# Tuning a nanobody against RraB, swap by swap

Target, ribonuclease E inhibitor RraB: MDWVGMFVPRNPFKKPAPFESLNEPDEDDLERLAELREQGSRLHLPHPVRGFLVFDAETPARHAAEQLRKEAYRCTIRAAQDGSWTVTAIMQVVPTPGAIQKLREQLEQISASYQGSYRGWDAPVVY

Starting nanobody: QVQLQESGGGLVQAGGSLRLSCAASGHTGSIKSVGWFRQAPGKEREFVGAIRLYSGRTSYADSVKDRFTISRDNAKNTVYLEMNNLKPEDTAVYYCAAETAFFRGLPYEEEYAYWGQGTQVTVSS

Modelled complex:
């Protein structure tokens, strides 16, 4: 339903606040899966799962996207106003907790090998 | 898209309490988390705390931990910041901000897509 705009607005460049994670990574996965189920998503069906990777520059983002395409992801790359570069990696996945964990670990590994960060995932409700 | 409006600011004596509200309208179902930020005159904007709307999990800056509490009323599309034992150094304009993409952990400030206009909190001695 809500596919409207991943948006990274331009902000004054500031260091992030001192940071404490809201959840452990697997708790975030389970929370989103539970939310999808409550919204009526049929989790036994494939979903177009979107993973988000962020890089400091275009070249590492392009290299990460190339590697992800070899792993069967579809990728889009977007420059943000703050000078960062976002790769959105999309794959059709039946979103079991294990499948989401494997996707997350793969995106974490690929983003880190190009000095980037994995920033999470989302998916639409599938009826 | 999403609109946010803070309210509840004002003048309060040190040691007092105040509750801020962040009312959301528009595509409110897309909001994943709400963060509170503040900016004192001549200082950079700083993180205060955040809440994940689905789970209710919260996180706070060390300077306000144990004094501030964030809660939500999903039926009213409103998030609250309850501020207790207020100190003069809490004086600032307070902003709420909404994150609509699912980001792992605590979103960076730039990942909050929608911002309110702010409400002034002044703590007198």
């Amino acid at each position: 339903m809500d596919w409207v705009g991943m948006f990274v607005p331009r902000n004054p460049f500031k260091k992030p606040a001192p940071f404490e994670s809201l959840n452990e990574p697997d708790e975030d996965d389970l929370e989103r899966l539970a939310e999808l189920r409550e919204q009526g998503s049929r989790l036994h069906l494939p979903h177009p799962v979107r993973g988000f990777l962020v890089f400091d520059a275009e070249t590492p983002a392009r290299h990460a996207a190339e590697q992800l395409r070899k792993e069967a992801y579809r990728c889009t790359i977007r420059a943000a106003q703050d000078g960062s570069w976002t790769v959105t990696a999309i794959m059709q996945v039946v979103p079991t907790p294990g499948a989401i964990q494997k996707l997350r670990e793969q995106l974490e590994q690929i983003s880190a090998s190009y000095q980037g960060s994995y920033r999470g995932w989302d998916a639409p409700v599938v009826y | 898209q999403v609109q946010l409006q803070e309210s509840g600011g004002g003048l309060v004596q040190a040691g007092g309490s105040l509750r801020l509200s962040c009312a959301a309208s528009g595509h409110t179902g897309s909001i994943k988390s709400v963060g509170w930020f503040r900016q004192a005159p001549g200082k950079e904007r700083e993180f205060v705390g955040a809440i994940r709307l689905y789970s209710g999990r919260t996180s706070y800056a060390d300077s306000v931990k144990d004094r501030f509490t964030i809660s939500r009323d999903n039926a009213k599309n409103t998030v609250y910041l309850e501020m207790n034992n207020l100190k003069p150094e809490d004086t600032a304009v307070y902003y709420c901000a909404a994150e609509t993409a699912f980001f792992r952990g605590l979103p960076y400030e730039e990942e909050y897509a929608y911002w309110g206009q702010g409400t002034q909190v002044t703590v007198s001695s």

The site combined an acid-rich helix (D28, E31, E35, E38) with neighbouring strands carrying F52, V54, R119 and D122. The starting nanobody faced the helix with CDR1 and CDR2, while CDR3 reached from the helix to the strands. Residues are numbered sequentially along each chain, not by an antibody scheme.

Nothing here was measured: all structures and binding effects were computed predictions. Each mutant was built on the best design so far, called the current lead, and compared with it.

## 1. E109->P

With E109->P in CDR3, the mutant was predicted to match the starting nanobody, which stayed the lead. The glutamate had only grazed target N11, and the proline made no lasting contact. Binder R57 lost a hydrogen bond to the backbone of target L22, apparently at little cost.

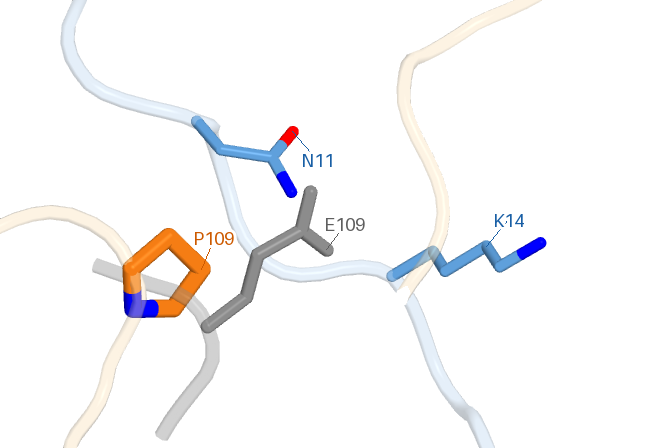
E109->P near target N11 and K14, with the old side chain gray, the new one orange and target residues blue. Dashes in these pictures mark polar contacts in a single prediction; the discussion ignores those that don't recur across predictions.

## 2. L53->T/Y54->F/E99->Q

L53->T/Y54->F/E99->Q was a predicted gain for binding and became the current lead. In CDR2, F54 kept the tyrosine's packing against target A34, E35 and E38, but lost its contact with E31 and its hydrogen bond to E38. Binder positions 53 and 99 had no steady contact before or after.

The pose shifted. Binder R57 gained a salt bridge to target D28, while binder K32 and F102 packed against target E35 and E31, respectively. Some contacts with target F19, L22 and D28 were lost. Removing the charge of E99 may have suited this acidic site, but the swaps came together and none could be credited alone.

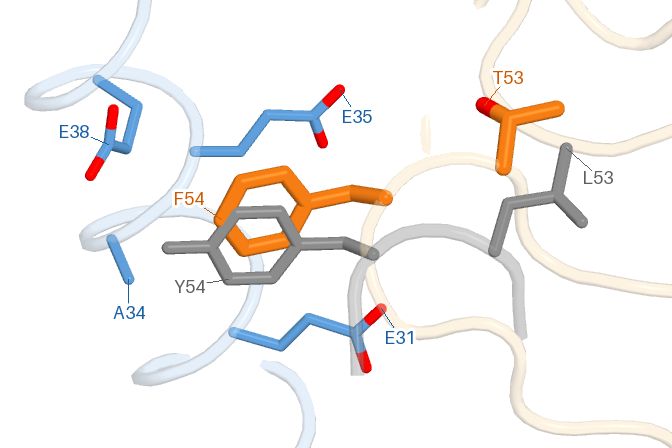
Y54->F and L53->T with target E31, A34, E35 and E38.

## 3. F54->P

Once F54->P was introduced, the nanobody became a much weaker binder in the prediction, and the mutant was dropped. It could not be placed reliably on the target. Proline probably could not replace the broad ring lying against target A34, E35 and E38, and it may also have bent CDR2.

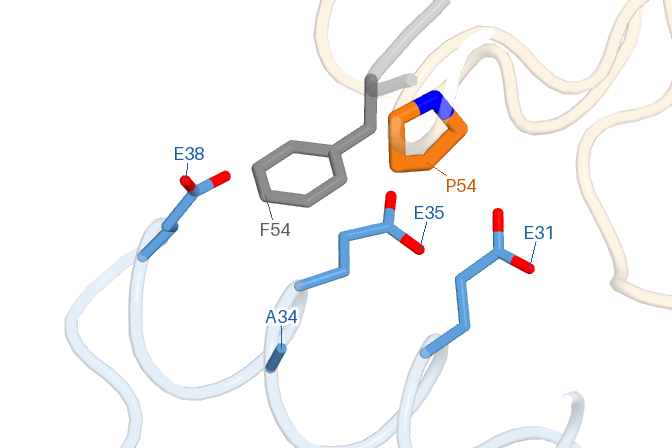
F54->P with target E31, A34, E35 and E38.

## 4. S55->D/E110->L/E111->M

All told, the S55->D/E110->L/E111->M mutant was predicted to bind more weakly, so the current lead stood. Binder S55 had hydrogen-bonded to target E31, whereas the aspartate made no steady contact. In a different pose, L110 lay against target T86 instead of near D82, and M111 touched target E20 instead of forming a salt bridge with R119. An acid facing the acidic helix and a broken salt bridge were both plausible costs.

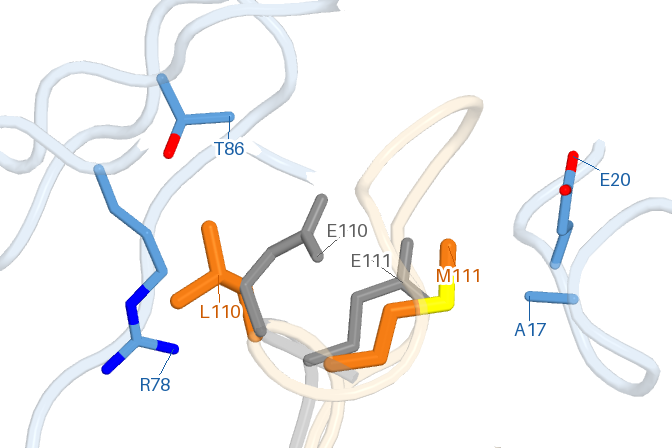
E110->L and E111->M with target A17, E20, R78 and T86, the old binder laid onto the new pose.

## 5. F54->Y

Predicted binding after F54->Y remained comparable, and the lead kept its phenylalanine. The pose shifted, and tyrosine restored the hydrogen bond to target E38 while packing on the same helix residues. The ring therefore seemed to matter more than the hydroxyl. This also suggested that the gain in mutant 2 owed more to L53->T, E99->Q or both.

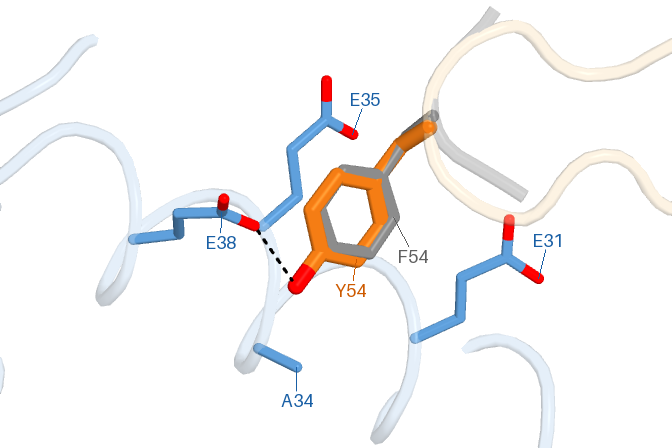
F54->Y with target E31, A34, E35 and E38.

## 6. S59->M/F103->D/L106->F

With S59->M/F103->D/L106->F, predicted binding came out far weaker than for the current lead, which was retained. No dependable pose emerged. In the lead, binder S59 had no steady contact, F103 rested on target F52, and the backbone of L106 hydrogen-bonded to target R119. Trading an aromatic contact for a charge made F103->D a likely culprit, though it was not tested alone.

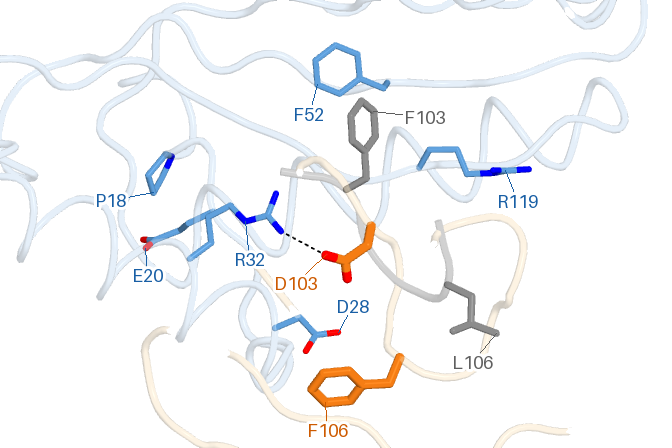
F103->D and L106->F with target P18, E20, D28, R32, F52 and R119.

## 7. Y108->M

With Y108->M in CDR3, the current lead was predicted to be outperformed by a wide margin, and the mutant replaced it. Both side chains packed against target V54 and R119, but the pose shifted, and binder R104 exchanged its salt bridge to target E108 for one to D28. A slim, flexible methionine may have fitted this patch better than a rigid ring, letting the loop settle differently.

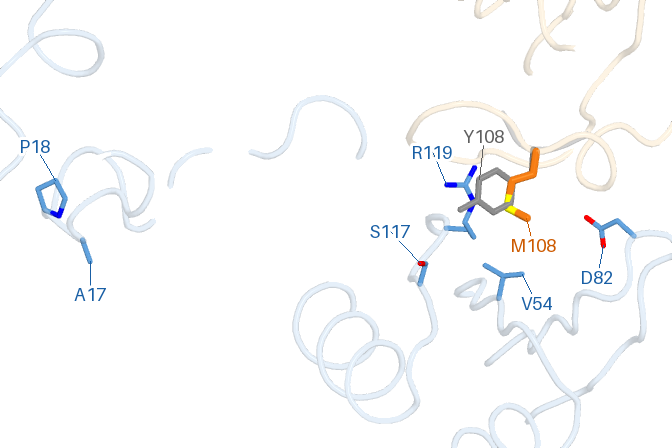
Y108->M with target V54, D82, S117 and R119.

## 8. A101->P

A101->P was a large predicted loss for binding and was not kept. Like alanine, proline touched target F52, but other CDR3 contacts changed. Binder R104 lost target D28, M108 lost V54 and E110 lost A80, while the backbone of G105 gained a hydrogen bond to D28. Proline restricts the backbone and lacks an amide hydrogen, so it may have distorted the loop.

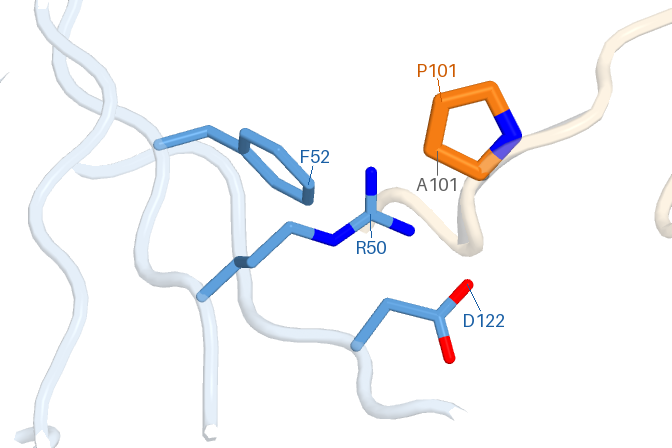
A101->P with target R50, F52 and D122, the old binder laid onto the new pose.

## 9. E111->Y

Once E111->Y was introduced, the nanobody became a far weaker binder by prediction, leaving the lead unchanged. The mutant had no credible pose. Binder E111 had formed a salt bridge with target R119, which a bulky, uncharged tyrosine could not reproduce. Together with mutant 4, this suggested that the position needed its negative charge.

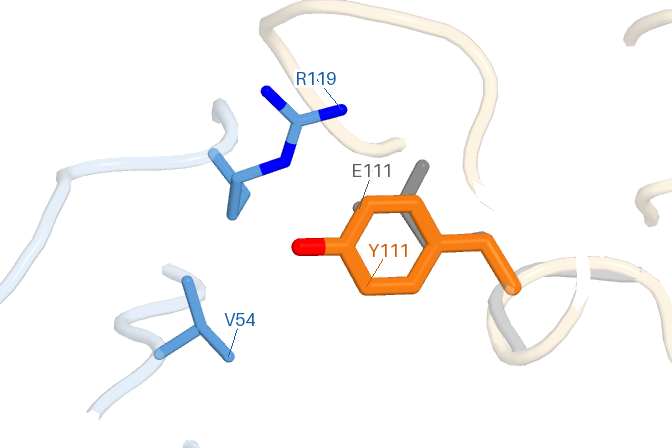
E111->Y with target V54 and R119, the mutant laid onto the earlier design's pose.

## 10. L106->M

All told, the L106->M mutant was predicted to bind about as well as the current lead and was not adopted. Binder position 106 hydrogen-bonded to target R119 through its backbone, which either residue could do. The R104 bridge to target D28 and the M108 contact with target V54 disappeared, while binder G105 gained a backbone bond to D28. These changes also occurred in mutant 8, so they alone could not explain that outcome.

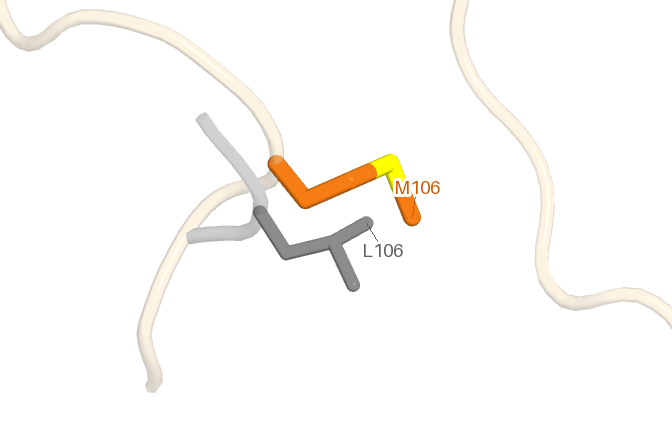
L106->M, with no target residue close enough to be drawn.

## 11. E110->T

Predicted binding after E110->T improved, making this mutant the current lead. Binder E110 had packed against target A80 and D82, placing one negative charge beside another. Threonine kept the packing without the charge, so relief of repulsion was the likely benefit. Leucine had also removed this charge in mutant 4, but its effect could not be separated from the accompanying swaps.

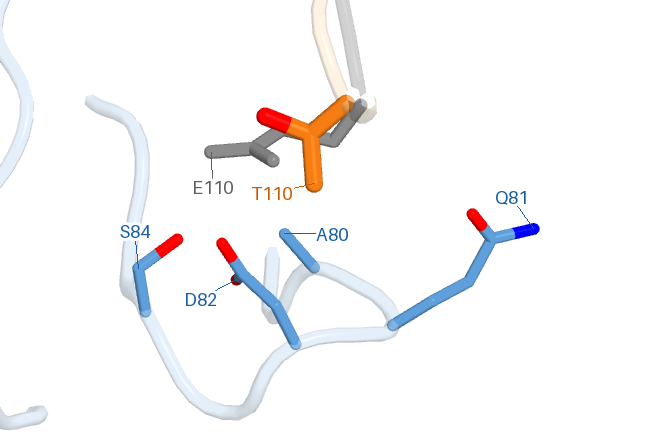
E110->T with target A80, Q81, D82 and S84.

## 12. M108->Y

With M108->Y, predicted binding came out weaker than for the current lead, so methionine stayed. Tyrosine still packed against target V54 and R119, but the pose shifted and binder R104 returned from target D28 to E108. This mirrored mutant 7 and supported a preference for methionine.

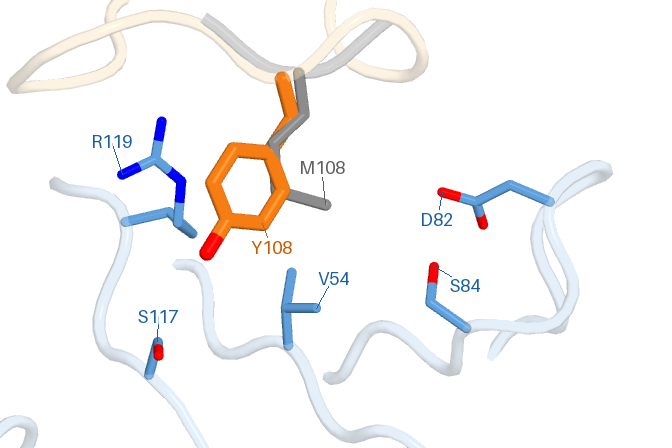
M108->Y with target V54, D82, S84, S117 and R119.

## 13. T100->V/A101->P/M108->Y

Against T100->V/A101->P/M108->Y, the current lead was predicted to be much the better binder and was kept. The mutant found no reliable placement. Binder T100 had only brushed target D122, while A101 and M108 had packed on the strands. The latter two swaps had each been unfavorable alone, so the effect of valine remained unknown.

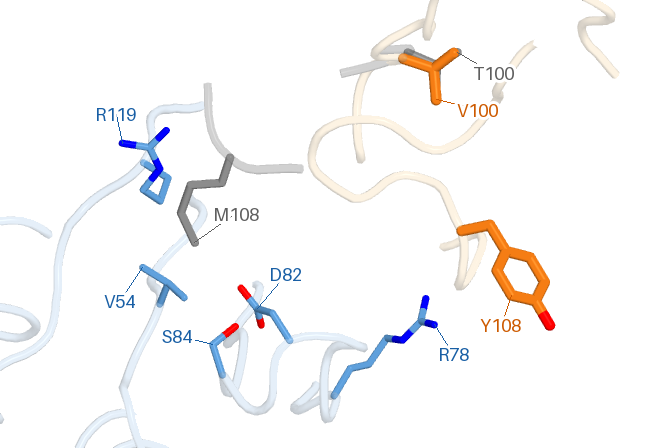
M108->Y and T100->V with target V54, R78, D82, S84 and R119, the mutant laid onto the earlier design's pose.

## 14. A101->P

A101->P, now alongside T110, was again a large predicted loss and was discarded. Proline kept the contact with target F52, and binder R52 gained packing on target E31. However, binder R104, M108 and T110 lost target D28, V54 and A80, respectively. The repeated pattern pointed to a problem of loop shape.

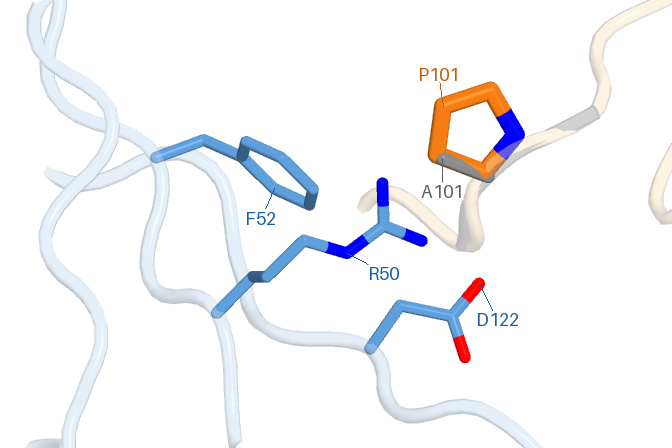
A101->P with target R50, F52 and D122.

## 15. G29->F/A101->P/M108->Y

Once G29->F/A101->P/M108->Y was introduced, the nanobody was predicted to become a much weaker binder, and the lead held. No trustworthy pose was obtained. Binder G29, in CDR1, had made no steady contact. Its replacement did not rescue the two unfavorable CDR3 swaps, and its own effect could not be read.

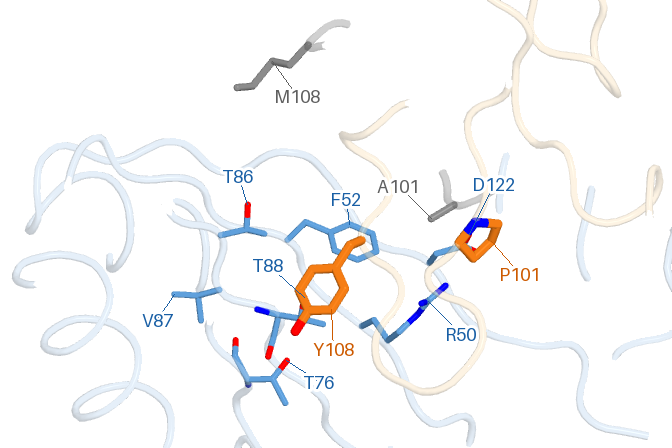
M108->Y and A101->P with target R50, F52, T86, T88 and D122, the mutant laid onto the earlier design's pose.

## The resulting design

The best design was mutant 11, carrying L53->T/Y54->F/E99->Q/Y108->M/E110->T. It was predicted to bind far better than the starting nanobody, with a confidently modelled interface.

Final nanobody: QVQLQESGGGLVQAGGSLRLSCAASGHTGSIKSVGWFRQAPGKEREFVGAIRTFSGRTSYADSVKDRFTISRDNAKNTVYLEMNNLKPEDTAVYYCAAQTAFFRGLPMETEYAYWGQGTQVTVSS

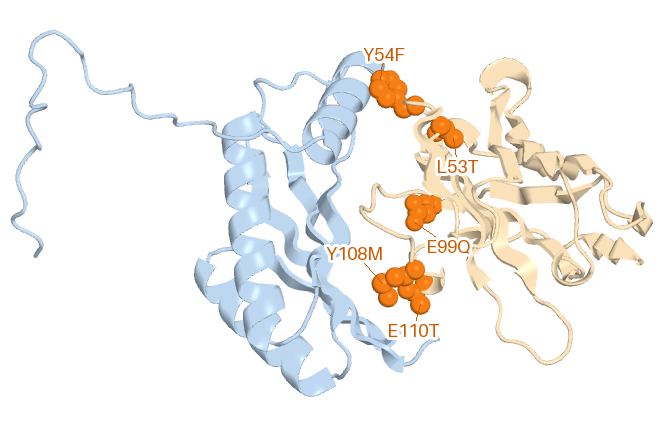
The whole final complex, with the target pale blue, the binder pale orange and side chains that differ from the start as orange spheres.

## What this target wants

At the acidic helix, the predictions favored an aromatic ring, F or Y, at binder position 54. Around it, binder R52 and R57 paired with target D28 and E31, S55 hydrogen-bonded to E31, and F102 packed between the helix and D122. Binder R104 linked target D26 and D28 to the strand at R119. These supporting roles came from the models rather than from individual swaps.

On the strands, the predictions favored alanine at binder position 101, beside F103 on target F52, and methionine over tyrosine at 108, against target V54 and R119. They also favored a small, neutral threonine at 110 near target D82, and glutamate at 111 to pair with target R119. Binder position 106 accepted leucine or methionine, and 109 tolerated proline.

The predictions argued against proline at binder positions 54 and 101, an acid beside target D82, and loss of the charge at 111. Less certainly, because those swaps came in groups, they also discouraged aspartate at binder positions 55 and 103.